Designing a minibinder against a Mucilaginibacter PepSY-like protein

The target is a beta-lactamase-inhibitor-like, PepSY-like protein from Mucilaginibacter.

Target sequence: MKILLMLALLCGLPYCLKAQDPTLGKTKEQIRALIKPNSGIKLSAGESSDTLSMDGGLQTVMYYKNNICYTSKSVMPLKYIDYVTKKMTADSYKKVSDSVWLTSSGKIKVEITVDKNRQQFFVKTSLAGAGNPD

Starting binder sequence: DDDGRLVLYLLLQPLGLALYDYARRRNGDDDDDDDDVFRAAQRIVDSLTYAIDSGDPAAADDVIDEVDDPALRSRLRTIVEQILAVRREAAQ

Computed backbone of the complex, before any changes:
């Protein structure tokens, strides 16, 4: 048991409770303004989507409708799928089907899909109920 | 604040994965230890997140110094410096 790691875990509880995708509901301009040159994040701007590229082959794509981000999709190497799903369970996400979780607040839906050919998986976040039940 | 959380969210994802790989290498990649590997990696990520969010770069350095991988320590320092620079510029 590591005393420094235990203290960090206790101090990390607010971040676990806020483990939501912070992009949903933001405008394209708000998101782009936060991505500075030399931030380690490469922005490829599009008309209806932005692609953010980071170290390790990670990409996050923000999808916009009416200038508002309504979903984001992260692309990750498949070897990390167990780590990511364990993280969601540890953050108290509720698994509601084989490929779908809800955040603990129930407000964010997370969907995982696998691309075996590319050895990748996708973590897609969106507002729960926003286009689902109807 | 939302601005700092977005930058942290985006930059700490690849670090979380790299730290998971690091923790896995140290444990010999046995299947029975996967939960311990996950927790060890996540504790480091959470510690860095808290230190960065509270604006305490010395606390972040302390966490980084515990990582026994010089290349990974260098990557962690670079990303932490990038995040702090972005936050410092936004605070102006």
């Amino acid at each position: 048991m590591k005393i420094l790691l235990m203290l960090a875990l206790l101090c990390g509880l607010p971040y676990c409770l806020k483990a939501q995708d912070p992009t949903l509901g933001k405008t394209k301009e708000q998101i782009r303004a936060l991505i500075k040159p030399n931030s380690g994040i490469k922005l490829s701007a599009g008309e209806s989507s932005d692609t953010l590229s980071m170290d390790g082959g990670l990409q996050t794509v923000m999808y916009y409708k009416n200038n508002i981000c309504y979903t984001s999709k992260s692309v990750m190497p498949l070897k990390y799928i167990d780590y990511v799903t364990k993280k969601m369970t540890a953050d108290s996400y509720k698994k509601v089907s084989d490929s779908v979780w809800l955040t603990s607040s129930g407000k964010i839906k997370v969907e995982i899909t696998v691309d075996k050919n590319r050895q990748q998986f996708f973590v897609k976040t969106s507002l729960a109920g926003a286009g689902n039940p109807d | 604040d939302d601005d700092g959380r977005l930058v942290l969210y985006l930059l700490l994802q690849p670090l979380g994965l790299a730290l998971y790989d690091y923790a896995r290498r140290r444990n010999g990649d046995d299947d029975d230890d996967d939960d311990d590997v996950f927790r060890a990696a996540q504790r480091i990520v959470d510690s860095l997140t808290y230190a960065i969010d509270s604006g305490d770069p010395a606390a972040a350095d302390d966490v980084i110094d515990e990582v026994d991988d010089p290349a990974l320590r260098s990557r962690l320092r670079t990303i932490v410096e990038q995040i702090l620079a972005v936050r410092r510029e936004a605070a102006q």

All structures and binding effects described here are computed, not measured.

1. The first substitution is Q13P, in helix 1 of the binder, where Q13 only grazes target L58, T60, S74 and M76. The variant is predicted to bind less tightly than the starting design, which remains the working design. No reliable bound structure emerges. Proline lacks a backbone amide hydrogen, so it probably disrupts the middle of this helix.

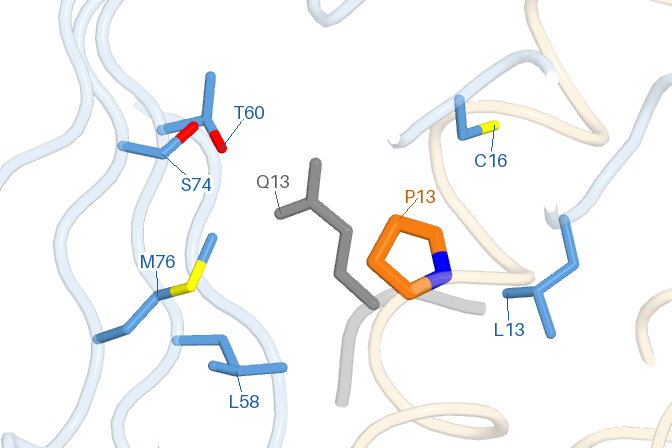
Binder Q13P with target L58, T60, S74 and M76, showing the old side chain in gray, the new one in orange and target residues in blue. These views use one predicted model apiece and draw its polar contacts as dashes; some don't hold up in repeat predictions, and the text doesn't count them.

2. This design pairs Y9H with F38E. Binder Y9 rests against target D21 and P22, while binder F38, in helix 2, lies on target Y83, K86 and K87. The pair's predicted affinity trails that of the working design, and neither is kept. The variant cannot be placed on the target with confidence. Making two aromatic contacts more polar plausibly weakens packing, but the effects cannot be separated.

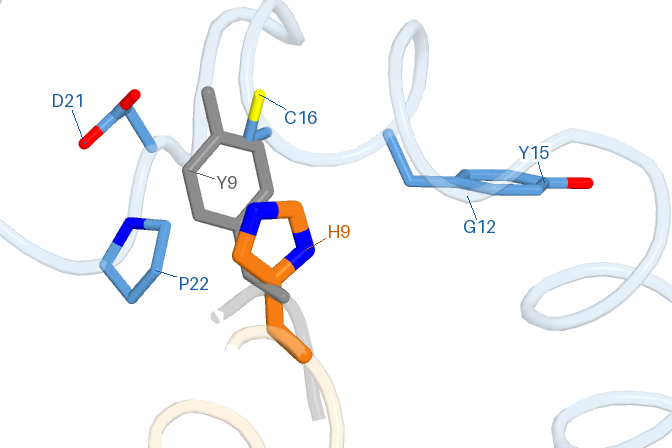
Binder Y9H with target Y15, C16, D21 and P22.

3. L17F changes a helix 1 leucine that sits among target L58, Y80 and Y83. The prediction: a better binder, which becomes the working design. The binder shifts, and F17 keeps those neighbours while also reaching target M76 and V84. The larger ring probably fills this hydrophobic, tyrosine-lined pocket more completely.

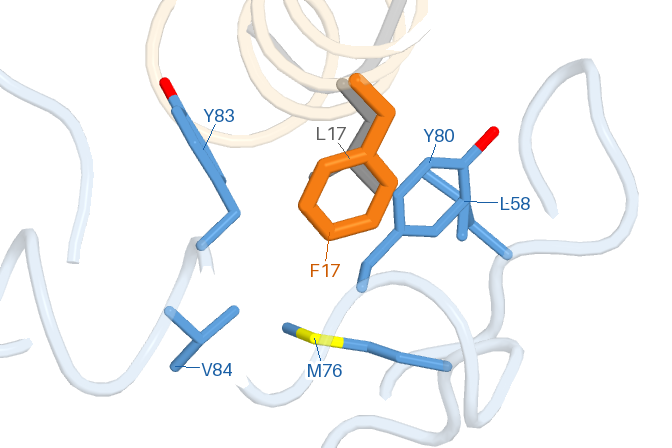
Binder L17F with target L58, M76, Y80, Y83 and V84.

4. D46R reverses the charge of a helix 2 residue that has no lasting contact with the target. The modelled complex is about as tight as that of the working design, so D46 stays. The binder moves, but the arginine also finds no steady partner, which may be why the charge matters little.

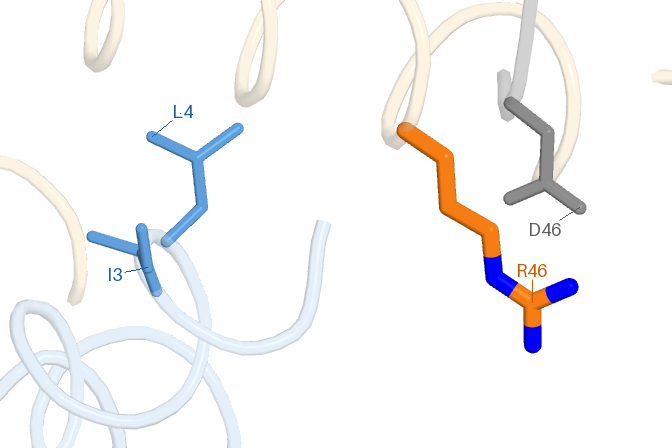
Binder D46R with target I3 and L4.

5. S54R and Q82H come together. Binder S54, in helix 2, has no stable target contact, and Q82, in helix 4, just brushes target G40. Their computed affinity exceeds that of the working design, and both are carried forward. In a shifted pose, binder H82 rests against target S39, while R54 remains free of the target. The histidine ring may suit this target loop, though neither substitution is tested alone.

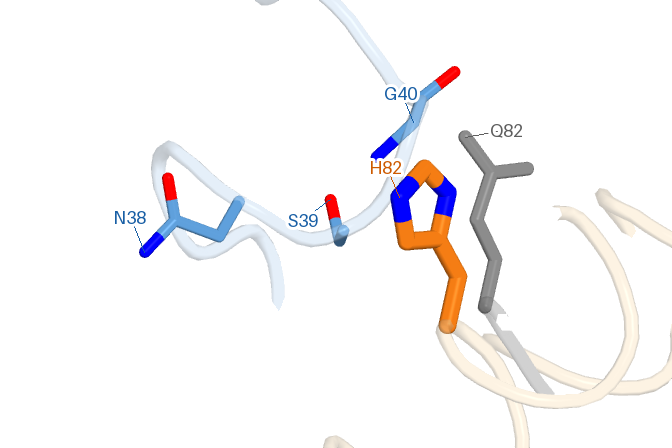
Binder Q82H with target N38, S39 and G40.

6. D53E lengthens a helix 2 side chain in glancing contact with target C16. The prediction: essentially no change in binding, and D53 is retained. Glutamate has the same charge and the same marginal contact, so the interface probably sees little difference.

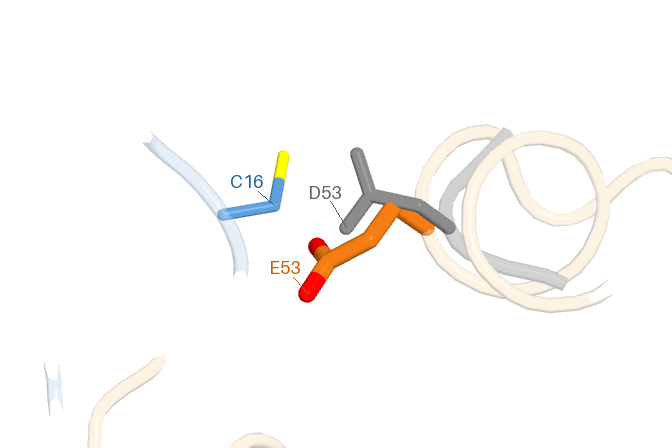
Binder D53E with target C16.

7. L10H replaces a helix 1 leucine nestled against target I41 and L52. The variant is expected to bind less tightly than the working design and is dropped. Binder H10 contacts target L52, M54 and T60 but loses I41, and binder L11 picks up target G40. The likely cost is burying a polar ring among hydrophobic side chains, which new contacts need not repay.

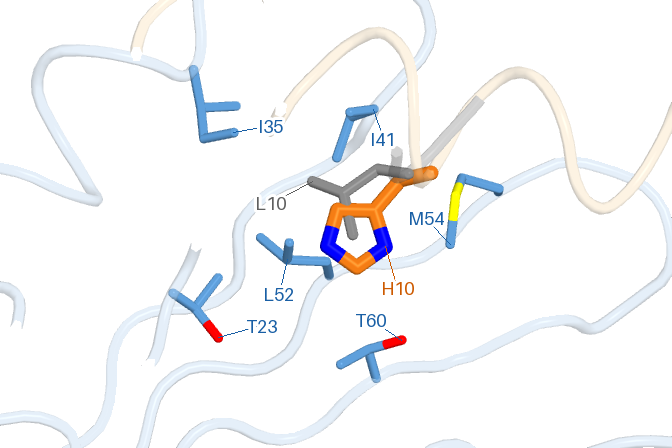
Binder L10H with target I41, L52, M54 and T60.

8. This design combines L6I, Y20W, F38A and Y50L. Binder L6 touches target P22 and L34, Y20 touches target Y80 and Y83, and F38 covers target Y83, K86, K87 and A90; binder Y50 has no steady partner. Predicted affinity falls below that of the working design, which stands. The pose changes: binder I6 adds target K26, W20 keeps only target Y83, and neither A38 nor L50 holds a contact. The salt bridge from binder D35 to target K86 also goes. Losing the F38 ring is a plausible cause, though not an isolated one.

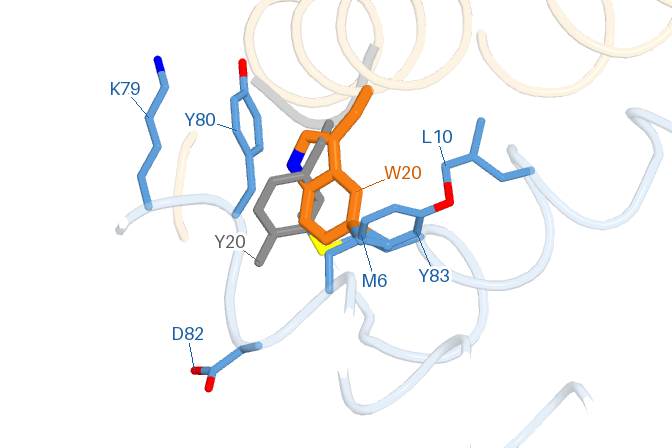
Binder Y20W with target K79, Y80, D82 and Y83.

9. Next come D3K, V7P, P14R and E89D. Binder D3 lies against target L34, which V7 only skims; binder P14 contacts target L58, and E89 forms a salt bridge with target K36. The computed result: a better binder, so all four enter the working design. Binder R14 reaches target M54, D55 and L58, and P7 settles on target L34 as K3 lets go. Binder D89 only grazes target K36. Elsewhere, binder R5 gains target P22 and L6 gains target T23 and I35, while binder L11 and Y20 lose target I41 and Y80, respectively. Arginine may suit the acidic target D55, and proline is usually easier to accommodate near the start of a helix, but the gain belongs to the set.

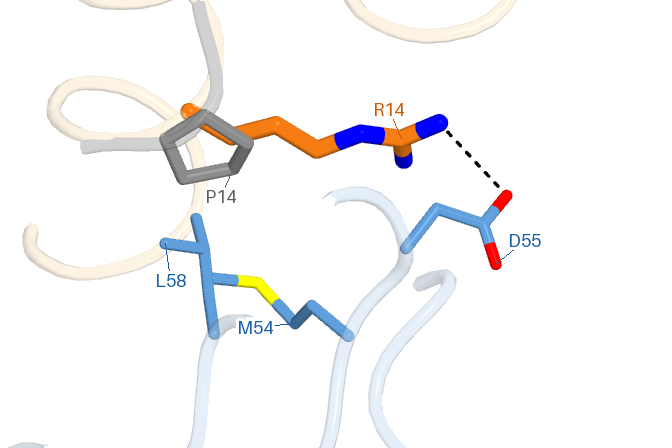
Binder P14R with target M54, D55 and L58.

10. L6Y is paired with F38Q. Binder L6 sits among target P22, T23, L34, I35 and L52, and F38 lies on target Y83, K86, K87 and A90. The predicted complex is less tight than that of the working design, and both are discarded. In an altered pose, binder Y6 keeps the leucine's neighbours, but Q38 leaves its patch and merely brushes target K2. Despite some new contacts elsewhere, binder L10 loses target L52 and R14 loses target D55. Either crowding at position 6 or the missing ring at 38 could be responsible.

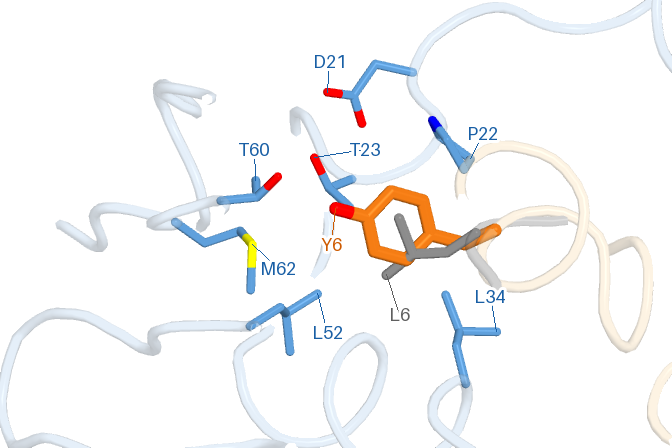
Binder L6Y with target P22, T23, L34 and L52.

11. This design carries D2E, G16F, R24H and R87M. Binder D2 forms a salt bridge with target K26, G16 lightly touches target Y83, R87 leans on target Y15, and R24 has no stable partner. Their expected affinity trails that of the working design, so none is adopted. The binder shifts, and F16 contacts target L13 and Y83. However, binder E2 only skims target K26, H24 and M87 hold no contact, and P7 loses target L34. The added bulk at 16 may displace helix 1, although the other substitutions could contribute.

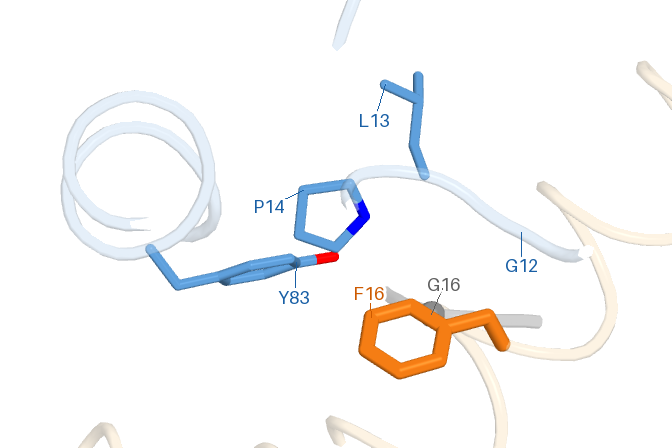
Binder G16F with target L13 and Y83.

12. D2S and F17Y alter the binder aspartate that pairs with target K26 and the ring enclosed by target L58, M76, Y80, Y83 and V84. The prediction: a worse binder, leaving the working design unchanged. Binder S2 loses the salt bridge, Y17 keeps the same pocket neighbours, and V86 loses target S39. The penalty may come from the missing charge pair, a hydroxyl in a hydrophobic pocket, or both.

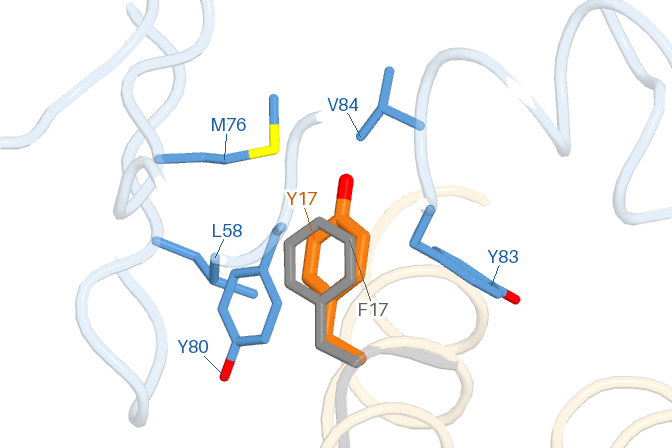
Binder F17Y with target L58, M76, Y80, Y83 and V84.

13. D2E returns, now with L12E and D32A. Binder D2 pairs with target K26, L12 rests on target Y15, and the loop residue D32 has no lasting contact. The variant is modelled to bind more tightly than the working design and replaces it. Binder E2 keeps the salt bridge, E12 and A32 have no steady partners, and Y20 regains target Y80. These contacts do not clearly explain the gain or single out a substitution.

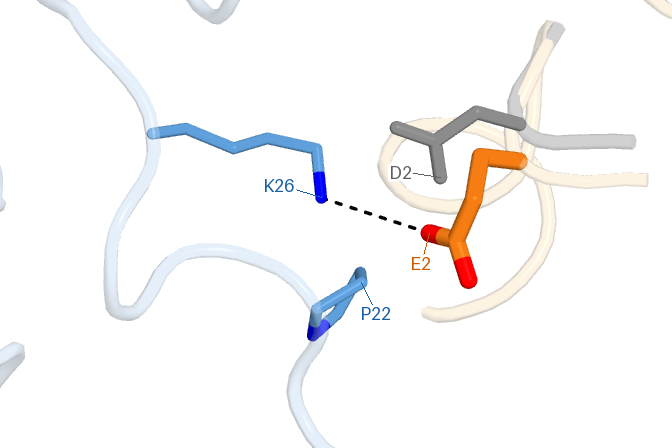
Binder D2E with target P22 and K26.

14. A85Q enlarges a helix 4 residue that just reaches target N38. Its predicted affinity roughly equals that of the working design, and A85 stays. Glutamine makes the same faint contact, suggesting that its extra atoms add little at this edge of the interface.

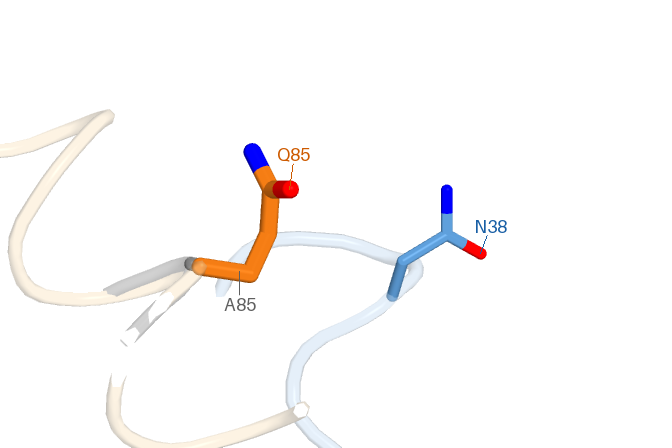
Binder A85Q with target N38.

15. L10I, L11K and Y20L all fall in helix 1. Binder L10 contacts target I41, L52 and M54, and L11 grazes target S39, I41 and M54. Binder Y20 lies against target Y80 and Y83 and hydrogen-bonds to target D82. The computed result: a far worse binder, which is set aside. With no dependable pose, new contacts cannot be assigned. A beta-branched side chain, a charge beside a hydrophobic patch and a lost aromatic ring are all possible liabilities.

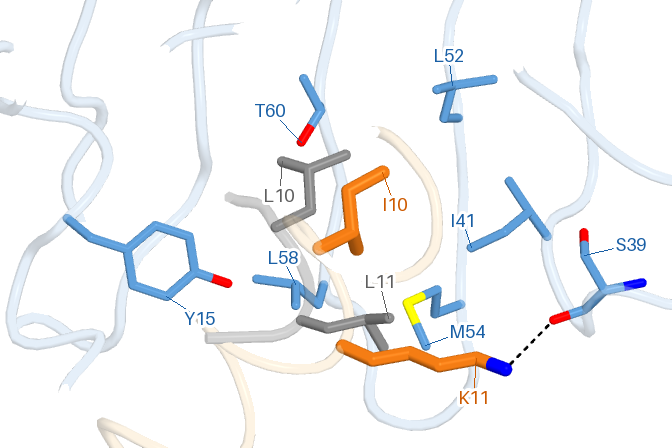
Binder L10I and L11K with target S39, I41, L52 and M54.

16. Q13A and G16R change binder residues in light contact with target M76 and Y83, respectively. The predicted complex is far less tight than that of the working design, and neither is kept. The model settles on no trustworthy arrangement. Arginine may not fit the space that glycine leaves, or Q13 may matter more than its sparse contacts suggest.

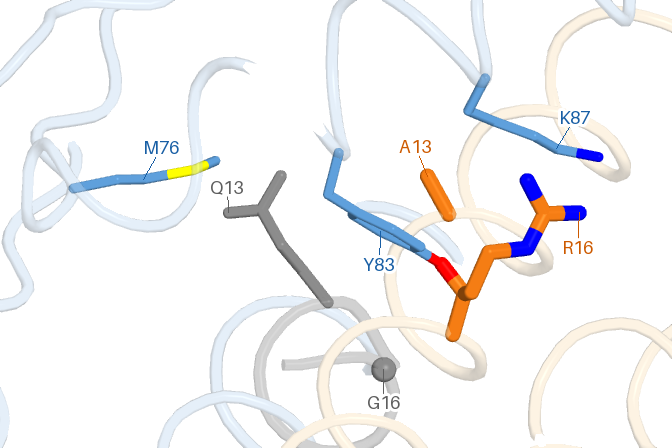
Binder G16R and Q13A with target M76, Y83 and K87.

17. This design joins D35N, F38G and A85P. Binder D35 forms a salt bridge with target K86, F38 covers target Y83, K86, K87 and A90, and A85 brushes target N38. Computed affinity falls far short of that of the working design, which is retained. The binder moves, none of the new residues holds a contact, and binder Q42 loses its hydrogen bond to target Y83. Helix 2 probably loses its grip, and glycine and proline may also destabilize their helices.

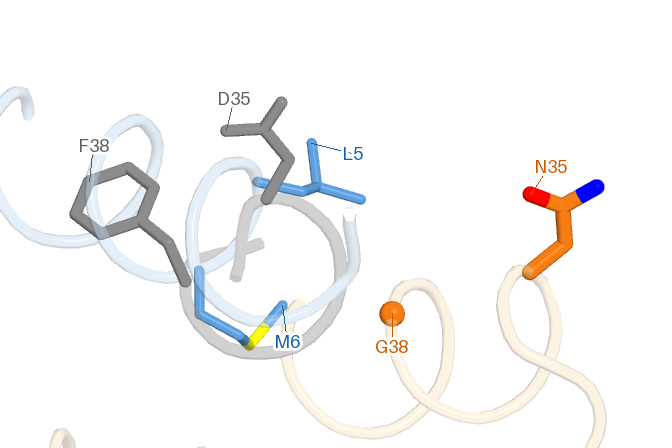
Binder F38G and D35N with target L5 and M6, with the old binder laid onto the new pose.

18. Here the substitutions are L10W, Y20M and D21V. Binder L10 sits on target I41, L52 and M54, and Y20 engages target Y80, D82 and Y83. Binder D21 forms a salt bridge with target K79 and a hydrogen bond to target Y80. The prediction: a far worse binder, and the working design stands. No bound structure can be assigned confidently. Tryptophan may be too large for its site, while methionine and valine cannot reproduce the polar bonds of the residues they replace.

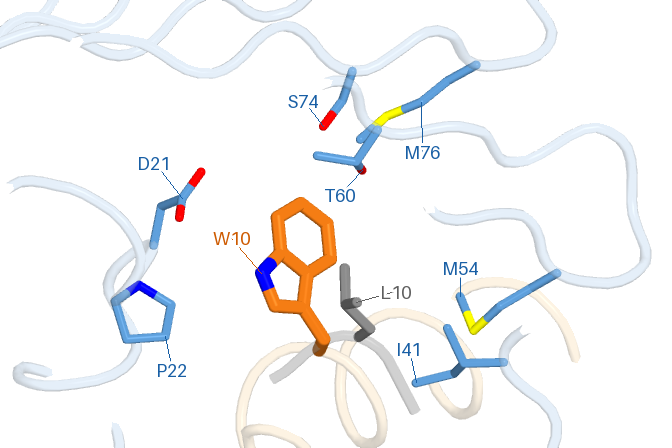
Binder L10W with target I41, M54, T60 and M76, with the variant laid onto the earlier design's pose.

The best design overall is design 13, which carries D2E, D3K, V7P, L12E, P14R, L17F, D32A, S54R, Q82H and E89D. It is predicted to bind far better than the start, and its interface is modelled with confidence.

Final binder sequence: DEKGRLPLYLLEQRLGFALYDYARRRNGDDDADDDDVFRAAQRIVDSLTYAIDRGDPAAADDVIDEVDDPALRSRLRTIVEHILAVRRDAAQ

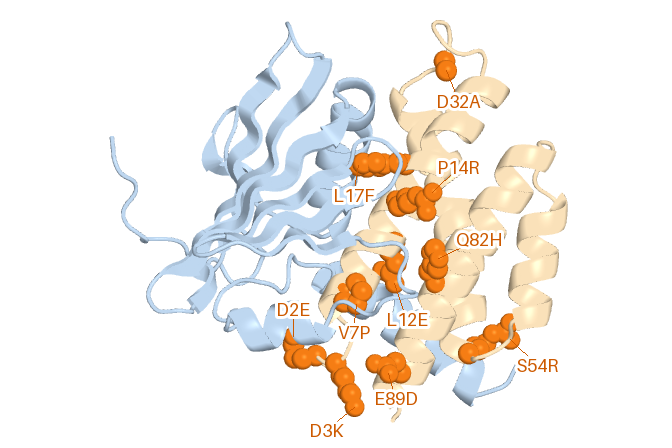
The whole final complex, with the target in pale blue, the binder in pale orange and side chains that differ from the start as orange spheres.

The predictions favor a hydrophobic face on binder helix 1. Single substitutions give the clearest evidence: phenylalanine outperforms leucine at 17, in the pocket of target L58, M76, Y80, Y83 and V84, and leucine outperforms histidine at 10, against target I41, L52 and M54. Binder L6, P7 and Y9 extend this face over the region of target P22 and L34. The aromatic binder residues Y20 and F38 both meet target Y83, and every design replacing either is predicted to bind worse, though always alongside other substitutions.

Around this core, the favored design has complementary polar groups, whose individual worth is less certain. Binder E2, R14, D21, D35 and D89 form salt bridges with target K26, D55, K79, K86 and K36, respectively. Binder Q42 hydrogen-bonds to target Y83, and binder H82 and V86 rest on target S39.

The substitutions tried at binder positions 46 and 53, and glutamine at 85, make little predicted difference. The predictions argue against proline in the middle of helix 1 and a polar ring at 10. More tentatively, they disfavor bulky residues at 16 and small or polar replacements for F38.